# Shaping a nanobody against phenylacetate–CoA ligase

The target is bacterial phenylacetate–CoA ligase, an enzyme that joins phenylacetate to coenzyme A. The sequence used here may represent one domain of it.

Target sequence: MFVDPEQIAEISRKHPGLGRLRLVVDWVNQADVMTLKVEAPQPSPDLEKAMTDTIRTVCKVGGKVEFASVGALPNDGKVIDDVRKYT

The site combines a helix near the start of this sequence with neighboring strands and loops. The binder is a nanobody that meets it mainly through two loops, CDR1 and CDR3.

Starting nanobody: QVQLVESGGGLVQAGDSLRLSCAASGRTGYLSGTAWFRQAPGKEREFVAAIDLSDGSTYYADSVRGRFTISKDNAKNTVNLRMNSLKSEDTAIYYCAAALDVGPVDLTVEEEYYYWGQGTQVTVSS

Predicted complex (target, then binder):
Amino acid sequence: MFVDPEQIAEISRKHPGLGRLRLVVDWVNQADVMTLKVEAPQPSPDLEKAMTDTIRTVCKVGGKVEFASVGALPNDGKVIDDVRKYT
Amino acid sequence: QVQLVESGGGLVQAGDSLRLSCAASGRTGYLSGTAWFRQAPGKEREFVAAIDLSDGSTYYADSVRGRFTISKDNAKNTVNLRMNSLKSEDTAIYYCAAALDVGPVDLTVEEEYYYWGQGTQVTVSS
């Protein structure tokens, strides 16, 4: 299952008031692992659960949510950061 | 995915006007802003103008304020840059760029832009 940058923008619109979003795609234990990094002024377990459900709904796959402080994510143009290594 | 295609570049004389257009296609519904950047030979790419697609706010580099106007045409899914009173220092490749709505963005910063066109040459001779 591929995720495209427009799906990340869709998630952002469903959860207003956040900072930047960035999806990191990794390959761990022979499986794709997706982590949505989210700059949140007020992170909470309720927001984490809501965003996890939104990832499942929008991207049709499971993923994890990790919160960061506002301004913490790199400003380098990577909406999706694919760091997978298959060796 | 979004494709951006610039048009309207060319060779003109100082004092002339040109109108650049940027046509966007694909999944454009999640764009937050469109901008023009330019790169002169031997220089870094620099911000020219941007428009916030949600509220129509416009932003200009000081070097072009009052001479250039950015506008959008939602029906044609295009963003235009009207360039008046052109000077030789306006000679550059002009790039259209689009930002995704993935959080608050500074539309004047090059790193905010995920999609880029191939550029159109504007040459201003004296």
């Amino acid at each position: 299952m591929f995720v495209d940058p427009e799906q990340i923008a869709e998630i952002s619109r469903k959860h207003p008031g956040l900072g930047r979003l960035r999806l990191v795609v990794d390959w761990v234990n022979q499986a794709d692992v997706m982590t949505l990094k989210v700059e949140a002024p007020q992170p909470s377990p309720d927001l984490e659960k809501a965003m996890t459900d939104t990832i499942r709904t929008v991207c049709k796959v499971g993923g994890k949510v990790e919160f960061a402080s506002v301004g913490a994510l790199p400003n380098d143009g990577k909406v999706i950061d694919d760091v997978r290594k298959y060796t | 995915q979004v494709q951006l295609v610039e048009s309207g570049g060319g060779l003109v004389q100082a004092g002339d006007s040109l109108r650049l257009s940027c046509a966007a296609s694909g999944r454009t519904g999640y764009l937050s802003g469109t901008a023009w950047f330019r790169q002169a030979p031997g220089k870094e790419r620099e911000f020219v103008a941007a428009i916030d697609l949600s509220d129509g706010s416009t932003y200009y580099a000081d070097s072009v304020r009052g001479r250039f106007t950015i506008s959008k045409d939602n029906a044609k899914n295009t963003v235009n840059l009207r360039m008046n009173s052109l000077k030789s220092e306006d000679t550059a490749i002009y790039y259209c760029a689009a930002a995704l709505d993935v959080g608050p963005v500074d539309l004047t910063v090059e790193e905010e832009y995920y999609y880029w066109g191939q550029g159109t040459q504007v040459t201003v001779s004296s």

All structures and binding changes described here come from computer prediction, not laboratory measurement. Residues are numbered sequentially along each chain, without an antibody numbering scheme. Every mutation is made in the current lead, the best nanobody so far, and judged against it.

## CDR1 and CDR3 across the helix and strands

The first mutant changes leucine 31 to tyrosine in CDR1, where the leucine only grazes target Arg13. This mutant is predicted to bind less tightly than the starting nanobody, which remains the lead. No reliable bound arrangement emerges, so contacts cannot explain the decline.

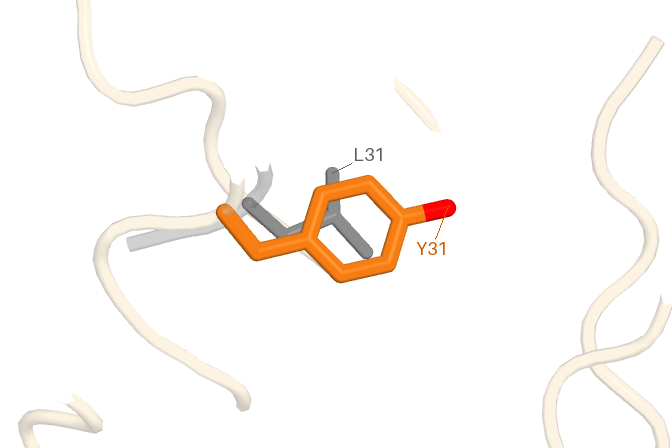
Leucine 31 to tyrosine, with the old side chain gray and the new one orange; target residues, blue in close-ups, are too distant to appear here. Here and below, any dashes link polar atoms that lie close in one sampled model; the text goes by what most predictions agree on, which may be fewer bonds.

In CDR3, proline 104 to arginine replaces a residue resting against target Gly19. Predicted affinity improves greatly, and this mutant becomes the current lead. Arg104 packs against target Gly19, Arg20 and Gly71, forms a salt bridge with Glu39, and hydrogen-bonds to Asn75 and the backbone of Leu73. Its own backbone bonds to target Arg20. The gain probably comes from reaching polar partners that proline's compact ring cannot engage.

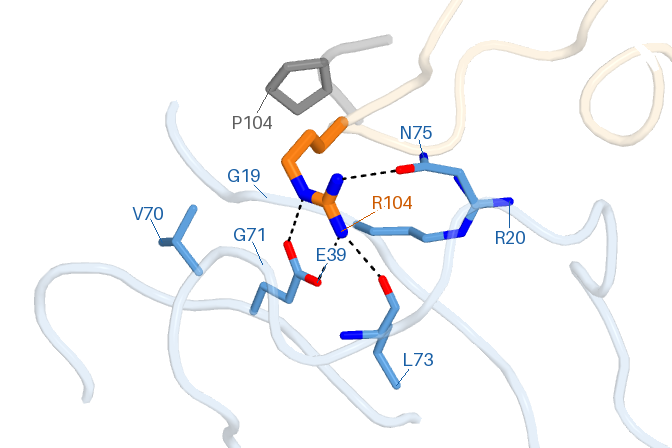
Proline 104 to arginine, with target Gly19, Arg20, Glu39, Gly71, Leu73 and Asn75.

Valine 102 to threonine alters a CDR3 residue that touches target Ala9 and Val79 and pairs backbone to backbone with Leu21. The mutation strongly disfavors predicted binding and is discarded. Threonine keeps those contacts and adds target Ile8, but binder Arg104 loses its hydrogen bond to target Asn75 and lies near the like charge of target Arg20. Threonine resembles valine in shape, so the likely cost is placing a hydroxyl among nonpolar neighbors.

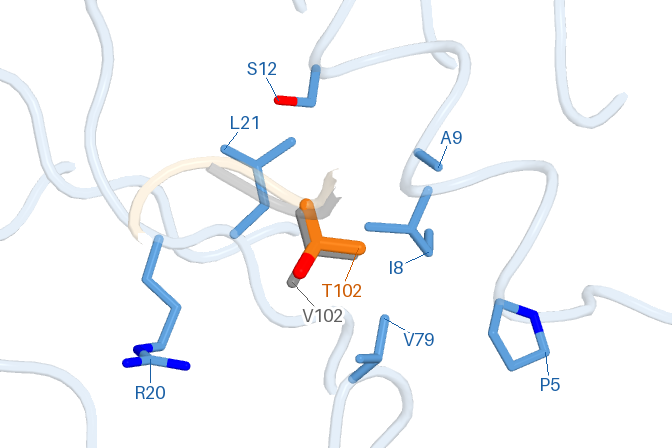
Valine 102 to threonine, with target Ile8, Ala9, Leu21 and Val79.

Back in CDR1, tyrosine 30 to leucine replaces a ring lying against Ala9, Glu10 and Arg13 of the target helix. This mutant is predicted to bind more tightly and becomes the current lead, carrying both Leu30 and Arg104. Leucine still packs against target Ala9 and Glu10, while binder Arg27 trades a salt bridge with target Glu6 for contact with Glu10. The smaller side chain may let the loop settle better along the helix.

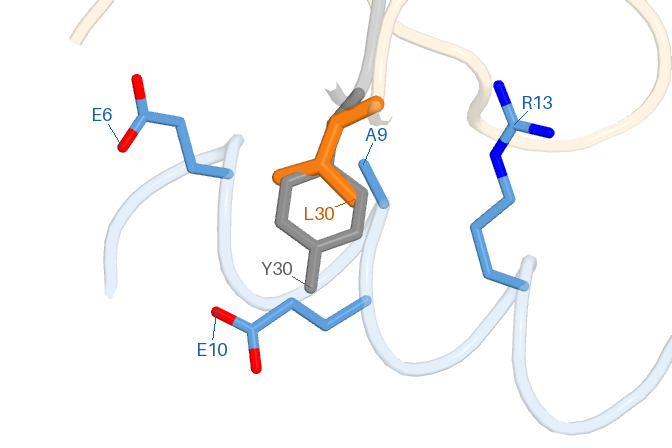
Tyrosine 30 to leucine, with target Glu6, Ala9, Glu10 and Arg13.

## CDR3 beside the target strands

Arginine 104 to leucine changes the residue that bonds to target Arg20, Glu39, Leu73 and Asn75, including, in the current lead, a backbone hydrogen bond to Asn75. Computed affinity falls sharply, so arginine stays. Leucine touches only target Gly19, and binder Asp106 and Glu112 no longer pack against target Asn75. Hydrocarbon bulk apparently cannot replace the polar network.

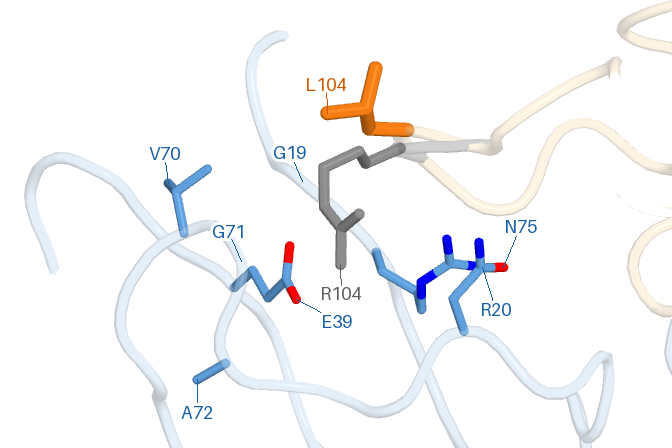
Arginine 104 to leucine, with target Gly19, Arg20, Glu39 and Asn75.

Valine 102 to methionine lengthens a side chain that now sits among target Ile8, Ala9 and Val79. The change heavily disfavors modelled binding and is dropped. Methionine keeps these neighbors and the backbone bond with target Leu21, and also reaches Pro5. However, binder Arg104 loses its backbone bond to target Asn75, and binder Glu111 leaves target Asp76. The extra length may push the rest of CDR3 out of place.

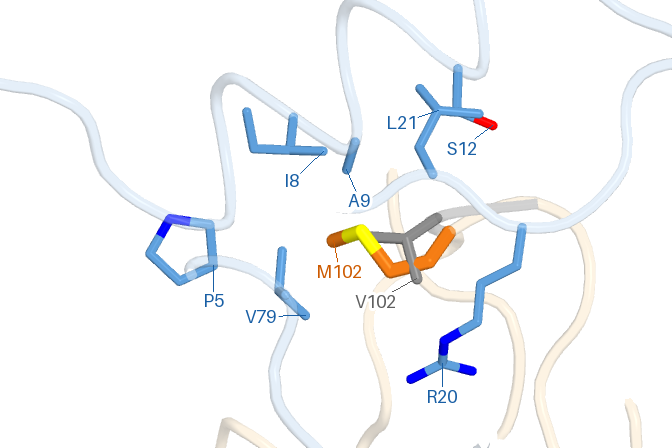
Valine 102 to methionine, with target Pro5, Ile8, Ala9, Leu21 and Val79.

## The face of the target helix

Leucine 30 to valine shortens the side chain resting on target Ala9 and Glu10. The mutant is expected to bind less tightly than the current lead and is set aside. Valine only brushes target Ala9 and Arg13, and binder Leu31 and Asp101 lose contacts with that arginine. Valine probably lacks the reach to seat CDR1 against the helix.

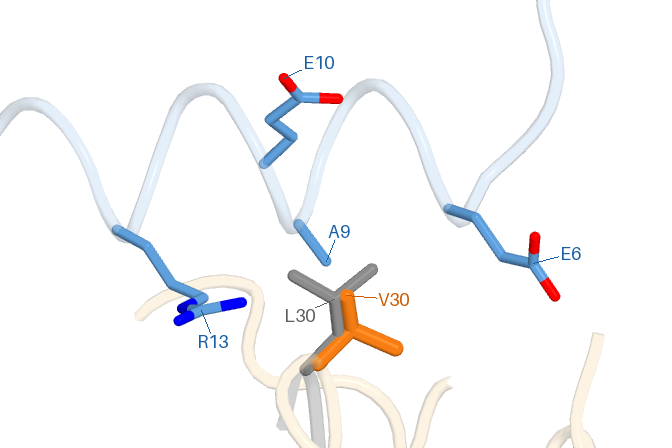
Leucine 30 to valine, with target Glu6, Ala9, Glu10 and Arg13.

Leucine 30 to proline puts a cyclic residue at the same contact with target Ala9 and Glu10. Predicted affinity drops steeply, and leucine stays. The mutant cannot be placed on the target with confidence. Proline restricts the backbone and removes its amide hydrogen, which may distort CDR1.

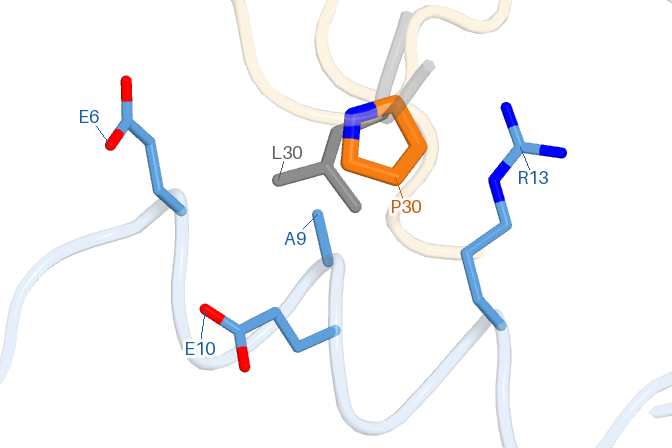
Leucine 30 to proline, laid onto the current lead's pose, with target Glu6, Ala9, Glu10 and Arg13.

In CDR3, leucine 100 to lysine brings a positive charge to a position packed against target Pro5, Glu6 and Ala9. This strongly disfavors predicted binding and is not kept. The bound arrangement is uncertain. Although target Glu6 offers an opposite charge, any attraction probably fails to repay the loss of leucine's nonpolar fit.

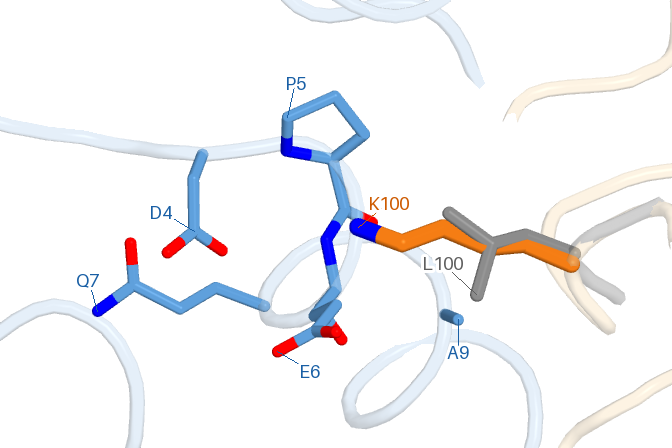
Leucine 100 to lysine, laid onto the current lead's pose, with target Asp4, Pro5, Glu6 and Ala9.

## CDR3 from the helix to the target's Asn75 loop

Arginine 104 to glutamine puts a neutral amide in place of the group bridging to target Glu39 beside Leu73 and Asn75. The mutant is predicted to bind far less tightly, leaving the lead unchanged. Glutamine retains only the packing against target Gly19 and the backbone bond to Arg20. Polarity alone seems insufficient when target Glu39 and Asn75 go unengaged.

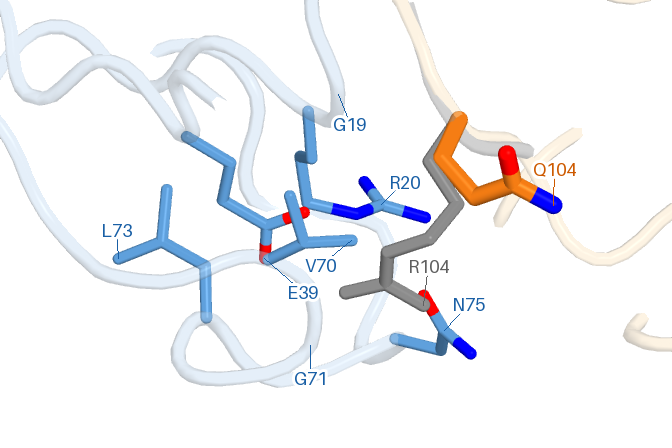
Arginine 104 to glutamine, with target Gly19, Arg20, Glu39, Leu73 and Asn75.

Leucine 100 to aspartate places a short acid where leucine meets target Pro5, Glu6 and Ala9. Modelled affinity declines sharply, so leucine remains. There is no dependable structure to inspect, though repulsion from target Glu6 is plausible. Together with the lysine result, this suggests that the position needs hydrophobic packing more than either charge.

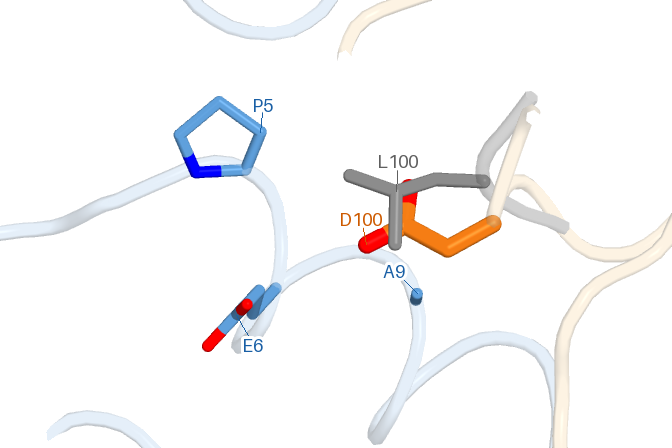
Leucine 100 to aspartate, laid onto the current lead's pose, with target Pro5, Glu6 and Ala9.

Aspartate 106 to tyrosine enlarges a CDR3 residue that leans on target Asn75. The mutation is predicted to be roughly neutral for binding and is not adopted. Tyrosine keeps that contact, while binder Arg104 and Glu112 lose hydrogen bonds to target Asn75 and binder Glu111 parts from target Asp76. The ring may offset these losses, or those contacts may contribute little.

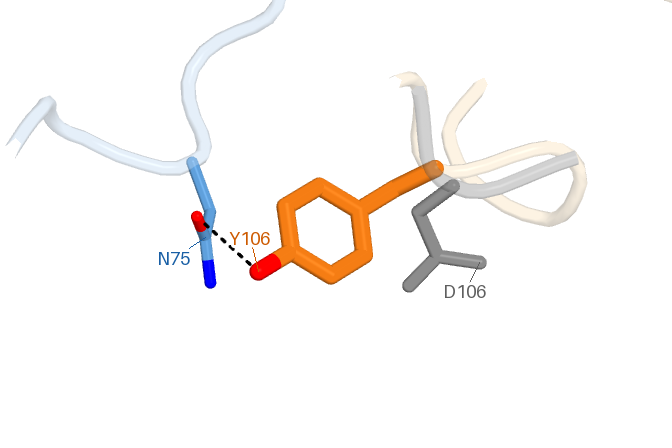
Aspartate 106 to tyrosine, with target Asn75.

Arginine 104 to glutamate reverses the charge of the residue paired with target Glu39 and bonded to Leu73 and Asn75. This mutant is expected to bind much more weakly and is discarded. Glutamate contacts only target Gly19, and binder Asp106 and Glu112 lose their hold on target Asn75. An acid probably repels target Glu39, and it cannot donate the hydrogen bonds that arginine does.

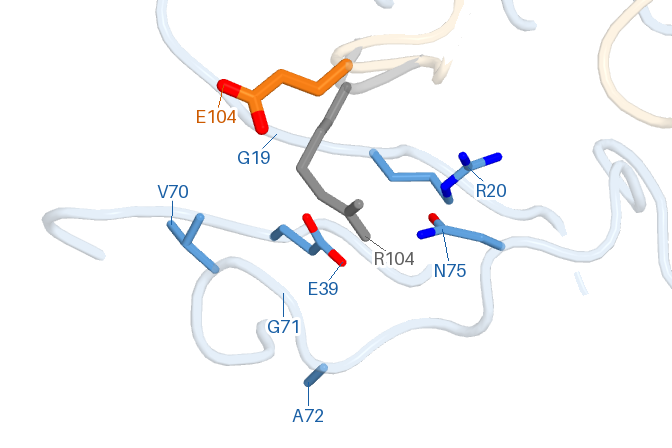
Arginine 104 to glutamate, with target Gly19, Arg20, Glu39 and Asn75.

Valine 105 to serine changes a CDR3 residue in only glancing contact with target Arg20 and Asn75. Predicted affinity declines, and valine stays. Serine is similarly peripheral, but binder Arg104, Asp106 and Glu112 all lose contacts with target Asn75. Valine may act indirectly, by supporting the shape of the loop.

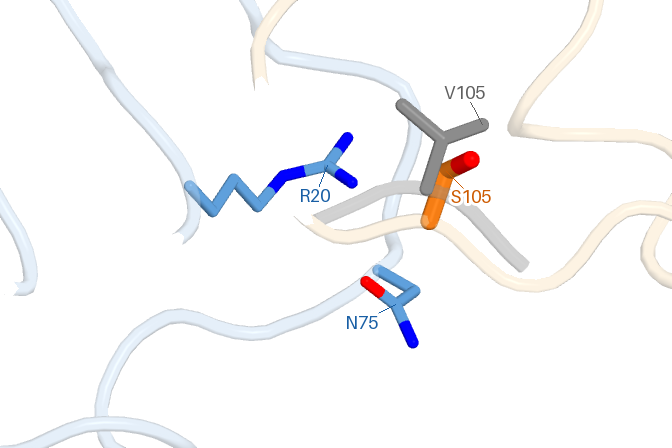
Valine 105 to serine, with target Arg20 and Asn75.

## Around target Ser12 and Arg20

Glycine 103 to valine adds a branched side chain where the CDR3 backbone hydrogen-bonds to target Ser12. The mutation greatly disfavors computed binding and is dropped. No trustworthy placement on the target results. The loop may pass too close to leave room for valine, or need a backbone bend that glycine adopts more easily.

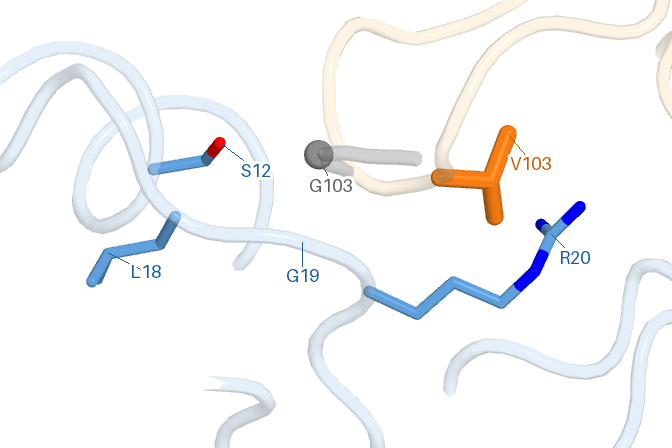
Glycine 103 to valine, with target Ser12, Leu18, Gly19 and Arg20.

Farther along CDR3, glutamate 112 to serine shortens a residue that forms a salt bridge with target Arg20 and both touches and hydrogen-bonds to Asn75. The mutant is predicted to bind far less tightly, so glutamate is retained. Serine merely skims target Asn75, and binder Arg104 and Asp106 lose contacts there too. Binder Arg104 gains a backbone bond with target Gly19 but sits close to the positive target Arg20. Glu112 probably both anchors the loop and balances these neighboring arginines.

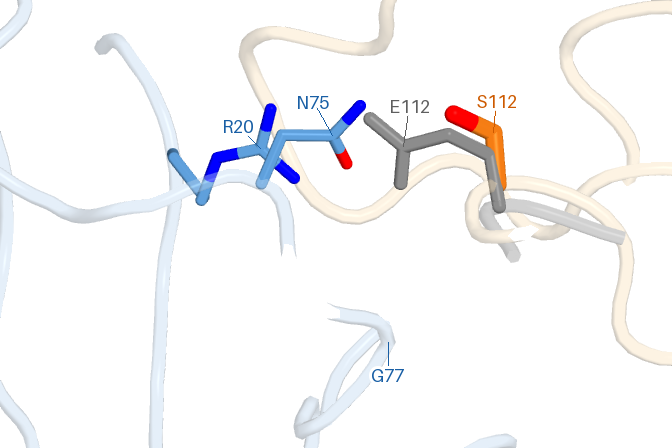
Glutamate 112 to serine, with target Arg20, Asn75 and Gly77.

Valine 102 to alanine trims the side chain nestled among target Ile8, Ala9 and Val79. Modelled affinity declines, and the lead stands. Alanine keeps target Val79 and the backbone bond with Leu21 but loses Ile8 and Ala9. Elsewhere, binder Asp101 gains a hydrogen bond to target Ser12, while some bonds to target Asn75 disappear. Underfilling this patch seems less costly than adding threonine's hydroxyl or methionine's length.

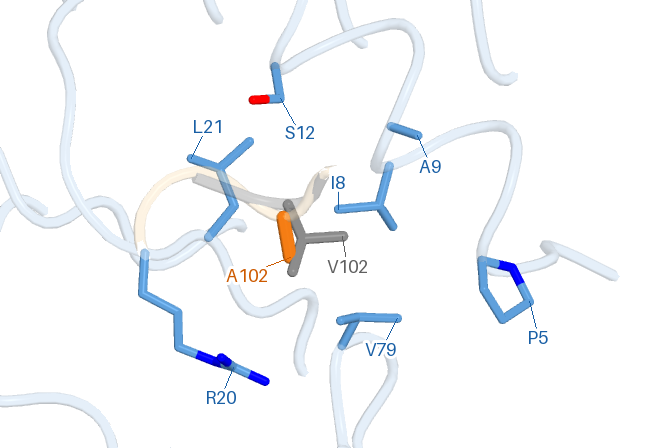
Valine 102 to alanine, with target Ile8, Ala9, Ser12, Leu21 and Val79.

Glycine 103 to histidine introduces a polar ring at the backbone contact with target Ser12. This strongly disfavors predicted binding, and glycine stays. As with valine, the complex is too uncertain to show contacts. Similar results from such different side chains point to limited space or backbone geometry as the likely cause.

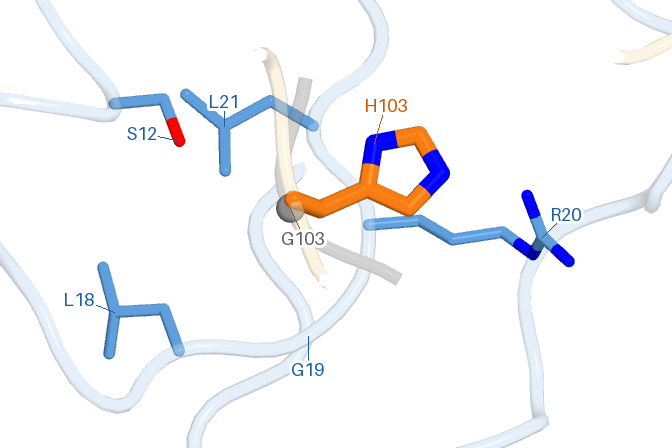
Glycine 103 to histidine, with target Ser12, Leu18, Gly19, Arg20 and Leu21.

Arginine 104 to asparagine puts a short amide in place of the long side chain that reaches target Glu39, Gly71, Leu73 and Asn75. The mutant is predicted to bind about as tightly as the current lead, which is kept. Asparagine hydrogen-bonds to target Glu39, rests on Gly19 and preserves the backbone bonds to Arg20 and Asn75, although binder Gly103 loses its bond to target Ser12. Unlike glutamine, it engages Glu39 and Asn75, suggesting that these target partners matter more than a positive charge does.

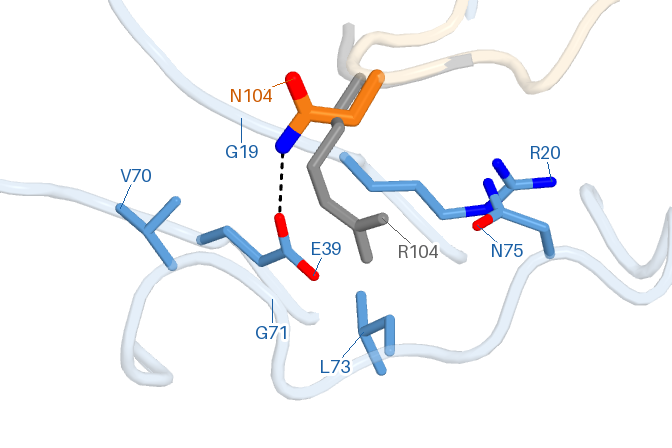
Arginine 104 to asparagine, with target Gly19, Arg20, Glu39 and Asn75.

## The interface as a whole

The best design carries proline 104 to arginine and tyrosine 30 to leucine. It is predicted to bind far more tightly than the starting nanobody, and its interface is modelled with confidence.

Final nanobody: QVQLVESGGGLVQAGDSLRLSCAASGRTGLLSGTAWFRQAPGKEREFVAAIDLSDGSTYYADSVRGRFTISKDNAKNTVNLRMNSLKSEDTAIYYCAAALDVGRVDLTVEEEYYYWGQGTQVTVSS

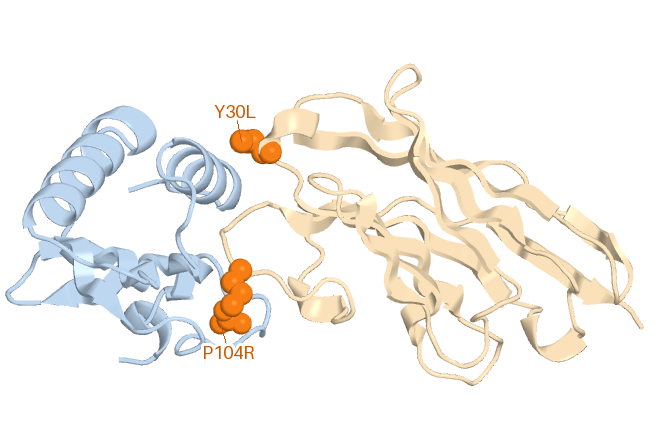
The final complex, with the target pale blue, the binder pale orange and the mutated side chains, Leu30 and Arg104, as orange spheres.

Along the target helix, the predictions favor nonpolar binder side chains of closely matched size: leucine at 30 against target Ala9 and Glu10, leucine at 100 against target Pro5, Glu6 and Ala9, and valine at 102 among target Ile8, Ala9 and Val79. Beside the strands and the target's Asn75 loop, they favor specific polar partners. Binder position 104 does best with arginine or asparagine engaging target Glu39 and Asn75, and position 112 with glutamate facing target Arg20. Binder Gly103 and Val105 appear to support the loop that joins these regions, while position 106 accepts either aspartate or tyrosine.

In the binder, the predictions argue against valine or proline at 30, tyrosine at 31, either charge at 100, a polar, longer or smaller residue at 102, and added bulk at 103. They also disfavor serine at 105 or 112, and side chains at 104 that leave target Glu39 without a partner.